Designing a minibinder against a Rhodococcus DUF3140 protein

How does a small helical protein grip a surface that mixes oily side chains, charges and exposed backbone? That is the problem posed by this site, two helices and their connecting loop on a DUF3140 domain-containing protein from Rhodococcus. All structures and binding changes here are computed predictions, not observations.

Target: MRQPKSAAGKALVAAQNAALERASSERGEQLVWSEAEEAALERAGSTVDRAEDLRRLLAAELKAEDPNGNKVVKYSAEIRALDRLVVQLLDRLAPDEVGPVKSKRHQRAAQARWNRRAQ

Starting binder: MSREELEELREQLRDVLENVREEAEYDPEETAFNLGRITARLMFGDDISPAEEAIEEFKEVAREGDFEDMLRAFDRFFDYAMREYERRRRRRR

Folding the sequences together gives this model.
């Protein structure tokens, strides 16, 4: 998996891998991300990197000698959209949480497909 | 801009302030100045004189408080700027 470049992106990936490791310990078996989950985690990391880049661009534009107010508003709107996408991607990776399907038996953590693994 | 469009602009600019919270907490006076002049340019164009006193007041309050105080100061500044914008529109009719 390609690693994110930003400190925030690296922290996000590390936190998700730590959660998978905790789930592995609780189950007594080694869990790994599926291919789909790994792709989602990689995308979440790069999305955070992009949001952090935009935050830097936004701060720089605010300080510019001739700042462009339309750029400022657009950067901020894009950051908001990227932050929302990260949350959506992370919801697909919550290894200690099952989707809205209510089962007293907890699903095996870290499975790529939420809640519908009847097998 | 209509009143509704001005209120939307307010929300967009509050969002900008949230997105630069670290900068705002590090250098609140400069952040208030920069956001204030951006706001004034969006509303009044290159001549921001209608809002210059309000920008100075925004800077002063931002210097003295935390980030939540800055958000409130921005709202007061925006209220003033919005009233000035609407006053000038009436006179141009």
């Amino acid at each position: 998996m390609r690693q994110p470049k930003s400190a925030a992106g690296k922290a996000l990936v590390a936190a998700q891998n730590a959660a998978l490791e905790r789930a592995s310990s609780e189950r007594g078996e080694q869990l790994v991300w599926s291919e789909a989950e790994e792709a989602a985690l990689e995308r979440a990391g790069s999305t955070v990197d992009r949001a952090e880049d935009l935050r830097r661009l936004l701060a720089a534009e605010l300080k510019a000698e001739d700042p462009n107010g339309n750029k400022v508003v657009k950067y901020s709107a894009e950051i908001r959209a990227l932050d929302r996408l990260v949350v959506q991607l992370l919801d697909r990776l919550a290894p200690d949480e099952v989707g809205p399907v209510k089962s007293k038996r907890h699903q095996r953590a870290a499975q790529a497909r939420w809640n519908r693994r009847a097998q | 801009m209509s009143r509704e469009e001005l209120e939307e602009l307010r929300e967009q600019l509050r969002d900008v302030l949230e997105n630069v919270r670290e900068e705002a907490e590090y250098d609140p006076e400069e952040t208030a100045f920069n956001l204030g002049r951006i706001t004034a340019r969006l509303m009044f164009g290159d001549d921001i004189s209608p809002a210059e006193e309000a920008i100075e007041e925004f800077k002063e309050v931002a210097r003295e408080g935390d980030f939540e105080d800055m958000l409130r100061a921005f709202d007061r500044f925006f209220d003033y700027a919005m009233r000035e914008y609407e006053r000038r529109r009436r006179r141009r009719r």

Binder positions 12 to 23 lie on its first helix and 34 to 42 on its second. Residues numbered above 50 here are the target's, with A64 to N68 forming its loop. Each step is compared with the baseline, the best design so far.

Q: Binder L42 rests against target G69. What does L42→F do?

A: It is predicted to stabilize the complex, and F42 joins the baseline. The ring touches both G69 and V73. Glycine has no side chain, so it probably leaves room for a broad, flat partner.

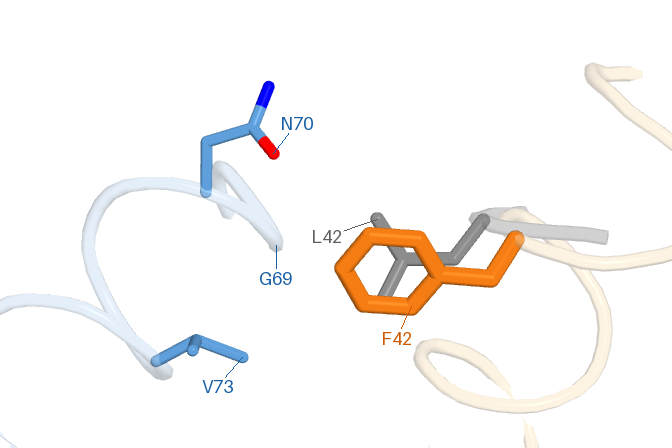
L42→F beside target G69 and V73, with the old side chain gray, the new one orange and the target blue. Here and below, any dashes link polar atoms that lie close in one sampled model; the text goes by what most predictions agree on, which may be fewer bonds.

Q: I38 touches P67 in the target loop. How does I38→M fare?

A: It ranks about the same, so I38 stays. Methionine also reaches L62, G69 and V72, but V20 loses L62 and R37 loses its hydrogen bond to the E65 backbone. Gains and losses may cancel.

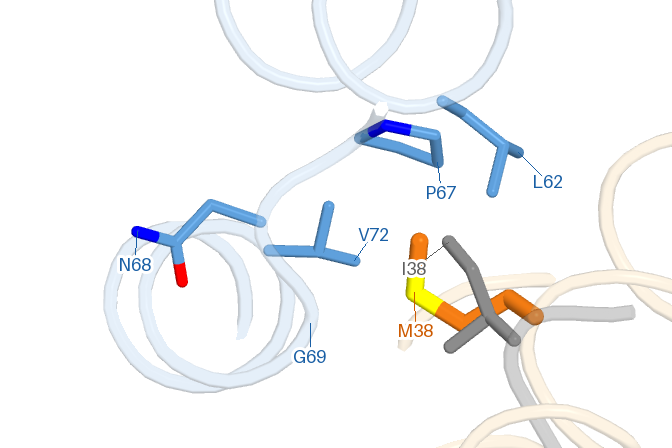
I38→M with target L62, P67, G69 and V72.

Q: D15 forms a salt bridge with target R80, and V20 packs against L58, A59 and L62. What about D15→E + V20→F?

A: The pair is predicted to weaken binding greatly. E15 keeps the bridge, but F20 misses L58, and neighboring V16 and N19 lose contacts. The ring may hold the helix away, though this step cannot separate the substitutions.

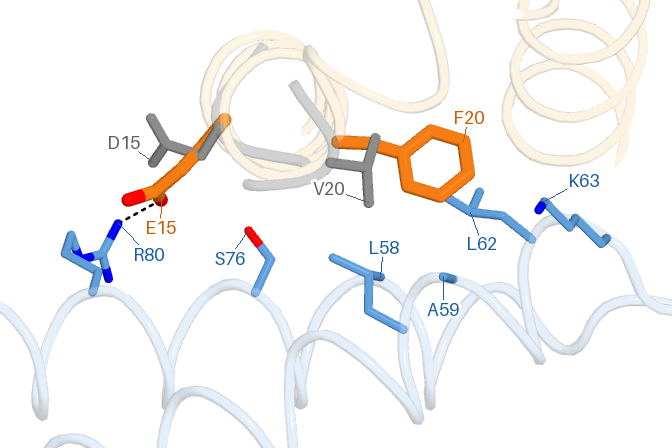
D15→E + V20→F with target L58, A59, L62 and R80.

Q: E23 pairs with target K63, while I38 touches P67. What follows from E23→L + I38→V?

A: The predicted effect is neutral, and neither is kept. L23 trades the salt bridge for packing on A59 and K63, which may compensate, and V38 still reaches P67.

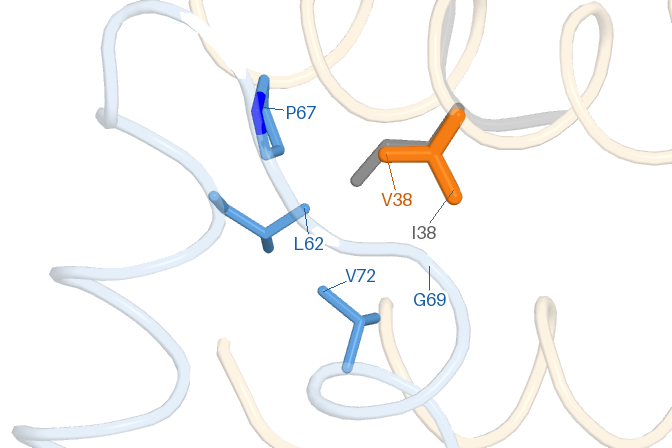
I38→V near target L62 and P67.

Q: R41 bridges to target D66 and hydrogen-bonds to the P67 backbone, and F42 covers G69 and V73. How does R41→L + F42→Y rank?

A: It ranks worse. Y42 keeps the packing and adds hydrogen bonds to N70 and the G69 backbone, while L41 merely touches P67. Losing arginine's polar links plausibly outweighs the additions, but neither substitution is tested alone.

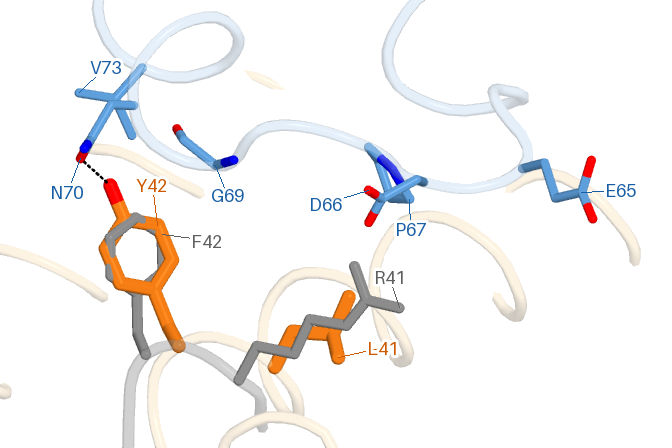
R41→L + F42→Y with target D66, P67, G69 and N70.

Q: V16 sits among target L58, L62, V72 and S76. What happens with V16→L?

A: The complex is predicted to be strongly destabilized. Leucine touches the same residues, so the contacts offer no explanation. The space may simply be too tight for an extra carbon.

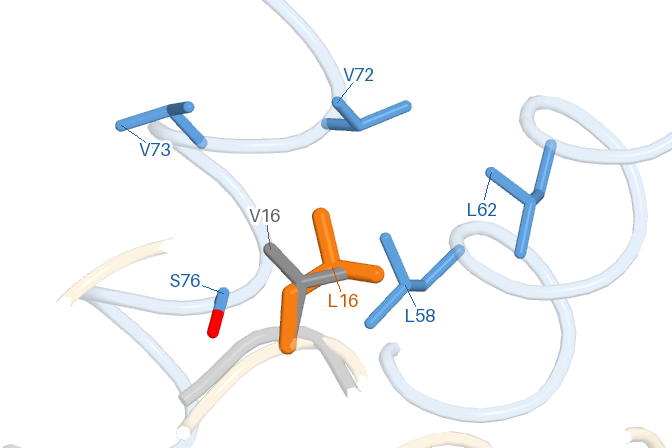
V16→L among target L58, L62, V72 and S76.

Q: R37 lies against P67 and hydrogen-bonds to the backbone of target A64 and E65. Where does R37→D land?

A: Far behind in the prediction. D37 makes no lasting contact with the target. Aspartate is short, cannot donate hydrogen bonds to backbone carbonyls, and is probably unwelcome near acidic E65 and D66.

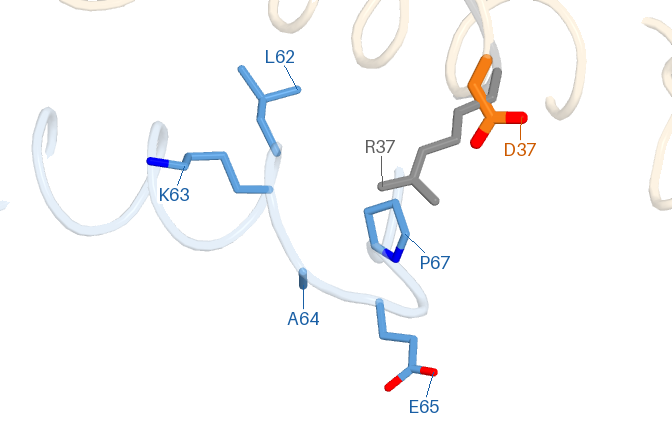
R37→D beside target A64, E65 and P67.

Q: V20 meets L58, A59 and L62. What is the effect of V20→L?

A: Predicted binding is essentially unchanged, and V20 stays. Leucine keeps L58 and A59 but gives up L62, so a slightly longer aliphatic chain seems to fit without adding anything.

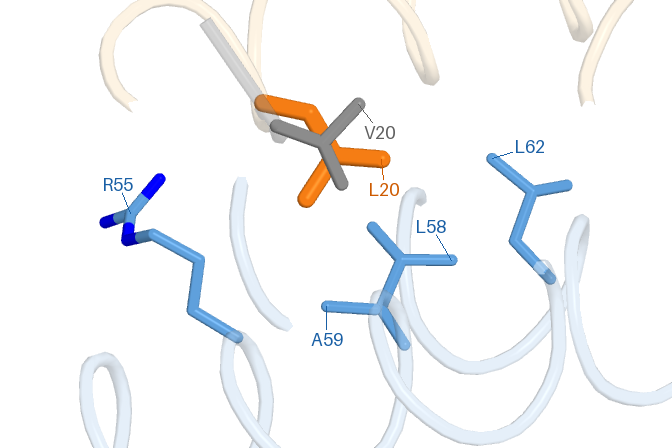
V20→L with target L58, A59 and L62.

Q: N34 touches target L62, and L35 has no persistent target contact. What does N34→S + L35→R do?

A: It ranks far worse. The binder can no longer be placed reliably, so its new contacts are unknown. Arginine might disturb the binder's own packing, but either substitution could be responsible.

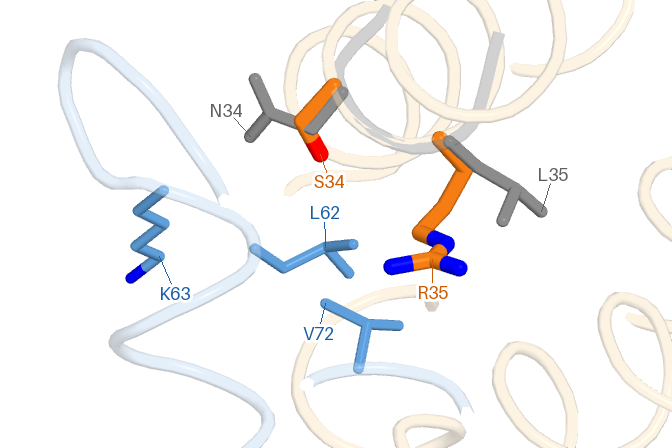
N34→S + L35→R, overlaid on the baseline's pose, near target L62, K63 and V72.

Q: Starting from E23 paired with K63 and I38 against P67, how does E23→Q + I38→R perform?

A: The predicted effect is negative. Q23 touches only A59. R38 bridges to target E61 and bonds to the backbone in and beside the loop, but R37 loses E65 and P67, and R41 loses D66. The new arginine may be displacing its neighbors, although the missing K63 bridge could also matter.

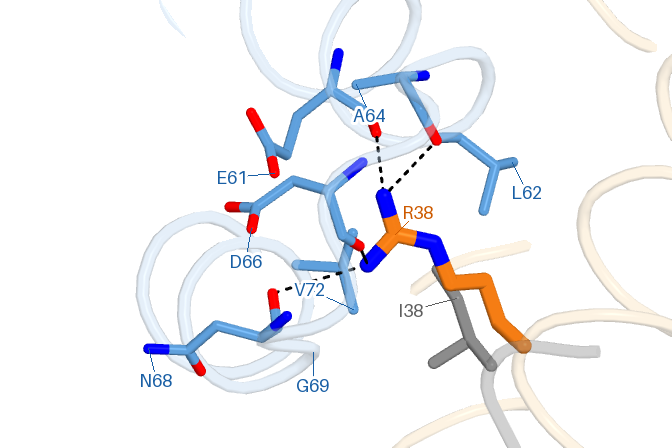
I38→R with target E61, A64, D66 and N68.

Q: F42 spans G69 and V73. What comes of F42→H?

A: It is predicted to weaken binding. The smaller, more polar ring keeps G69 but loses V73. As the original leucine also missed V73, covering that residue probably explains phenylalanine's advantage.

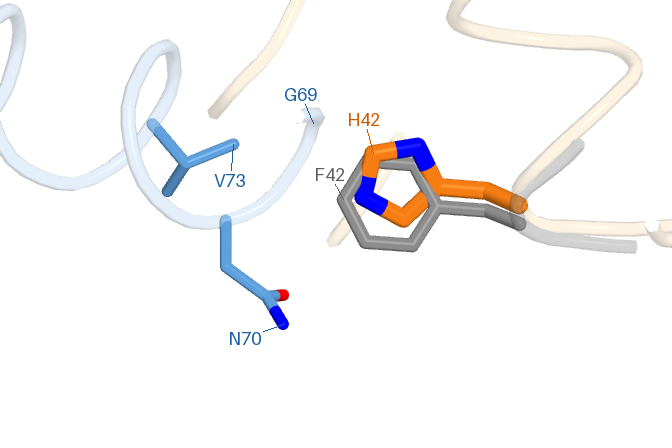
F42→H beside target G69 and V73.

Q: V16 contacts L58, L62, V72 and S76, and I38 contacts P67. How does V16→A + I38→V compare?

A: It comes out level in the prediction and is not adopted. A16 packs only against L58 and keeps the backbone hydrogen bond to S76, while V38 touches P67 and G69. New contacts from binder E23, E30 and N34 may offset the lost packing.

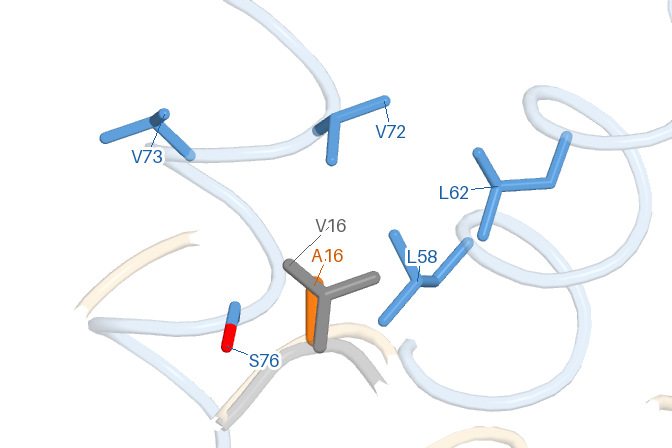
V16→A among target L58, L62, V72 and S76.

Q: In that same hollow between L58, L62, V72 and S76, what does V16→M do?

A: It ranks worse. Methionine keeps valine's partners, but N19 and R37 lose backbone hydrogen bonds. Crowding is again a likely cause, perhaps milder than with leucine because methionine is flexible and unbranched.

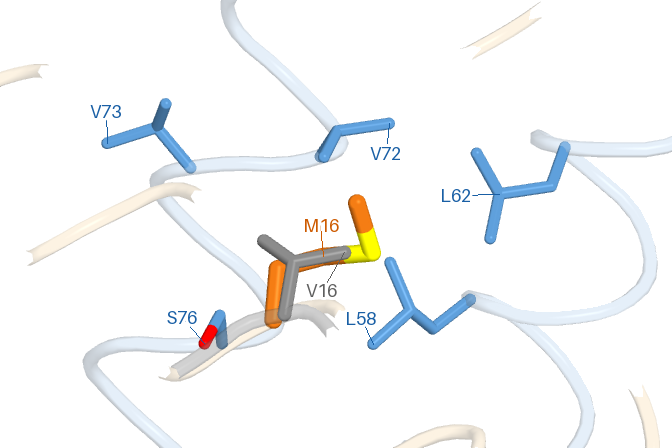
V16→M among target L58, L62, V72 and S76.

Q: With V20 against L58, A59 and L62, what does V20→F do alone?

A: It is predicted to destabilize the complex severely. The ring again touches A59 and L62 without L58, suggesting that it is too bulky to settle in. This substitution is enough to account for the earlier drop with D15→E.

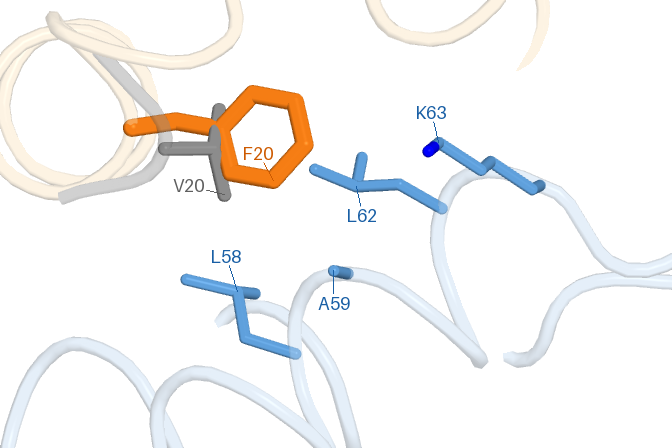
V20→F with target L58, A59 and L62.

Q: V16 occupies its hollow, and R41 holds D66 and the P67 backbone. What about V16→M + R41→G?

A: The pair falls far behind in the prediction. M16 no longer packs against S76, and G41 has no steady partner. The drop exceeds that of V16→M alone, pointing to the loss of arginine's loop contacts and perhaps to glycine loosening the helix.

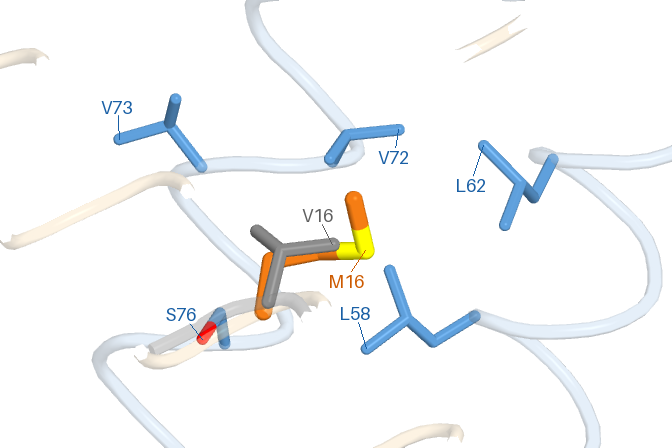
V16→M with target L58, L62, V72 and S76.

Q: N19 hydrogen-bonds to target S76 and touches I79, while N34 touches L62. How does N19→D + N34→Y fare?

A: It is predicted to strengthen binding, and both enter the baseline. D19 keeps S76 and I79, reaches L58 and forms a salt bridge with R80, while Y34 lies against L62 and K63. A negative charge beside R80 is a plausible source of the gain, though tyrosine may contribute.

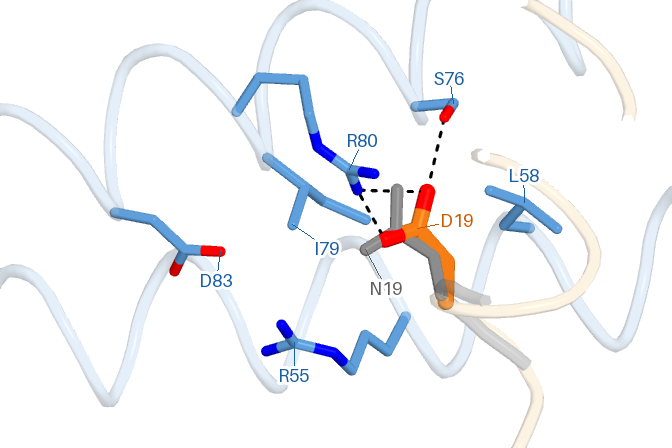
N19→D with target L58, S76, I79 and R80.

Q: Q12 touches target V73, and I38 now touches L62, P67 and G69. What follows from Q12→L + I38→V?

A: The design ranks worse. L12 still meets V73, and V38 loses G69. Earlier pairs containing V38 were neutral, which casts suspicion on L12, but the contacts give no clear reason.

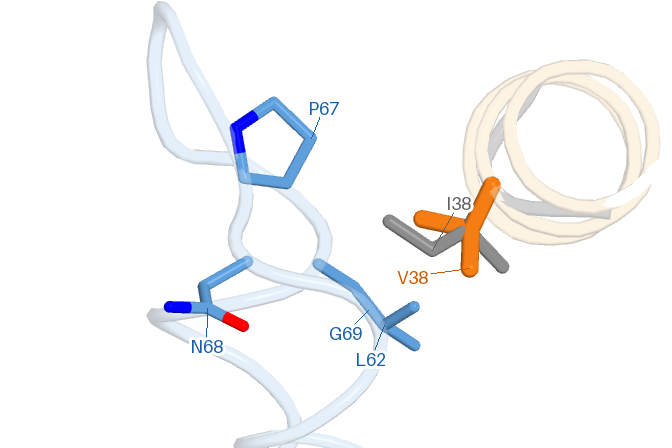
I38→V near target L62, P67 and G69.

Q: Y34 covers L62 and K63, and I38 meets L62, P67 and G69. What does Y34→N + I38→V do?

A: The predicted effect is negligible, so the baseline stands. N34 touches only L62, and V38 only P67. Since tyrosine can go at little cost, D19 probably supplies most of the earlier gain, although the accompanying valine prevents a clean test.

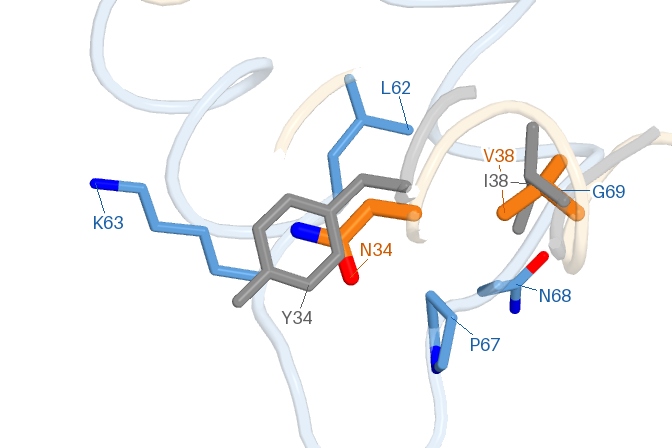
Y34→N + I38→V with target L62, K63, P67 and G69.

The best design overall carries N19→D + N34→Y + L42→F. It ranks better than the start, and its interface is predicted with confidence.

Final binder: MSREELEELREQLRDVLEDVREEAEYDPEETAFYLGRITARFMFGDDISPAEEAIEEFKEVAREGDFEDMLRAFDRFFDYAMREYERRRRRRR

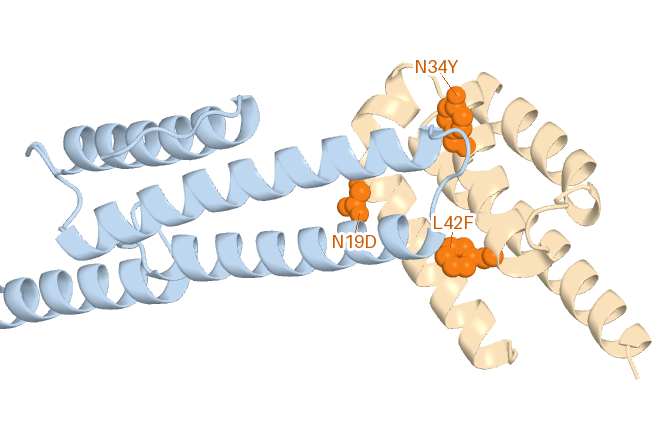
The whole final complex, with the target pale blue, the binder pale orange and the side chains that differ from the start as orange spheres.

What does this target want? The predictions favor compact nonpolar side chains at binder positions 16 and 20, facing the patch around target L58, A59, L62 and V72, and a phenylalanine at 42 spanning G69 and V73. Around that core they favor arginines at 37 and 41 to hold the acidic loop, and aspartates at 15 and 19 beside R80. Positions 23 and 38 appear more forgiving, with 38 accepting several aliphatic residues, and tyrosine at 34 seems optional.

The predictions disfavor leucine or methionine at 16, phenylalanine at 20, histidine at 42, aspartate at 37 and loss of the arginine at 41. Leucine at 12, arginine at 38 and serine at 34 with arginine at 35 also warrant caution, although each was tried only in a pair.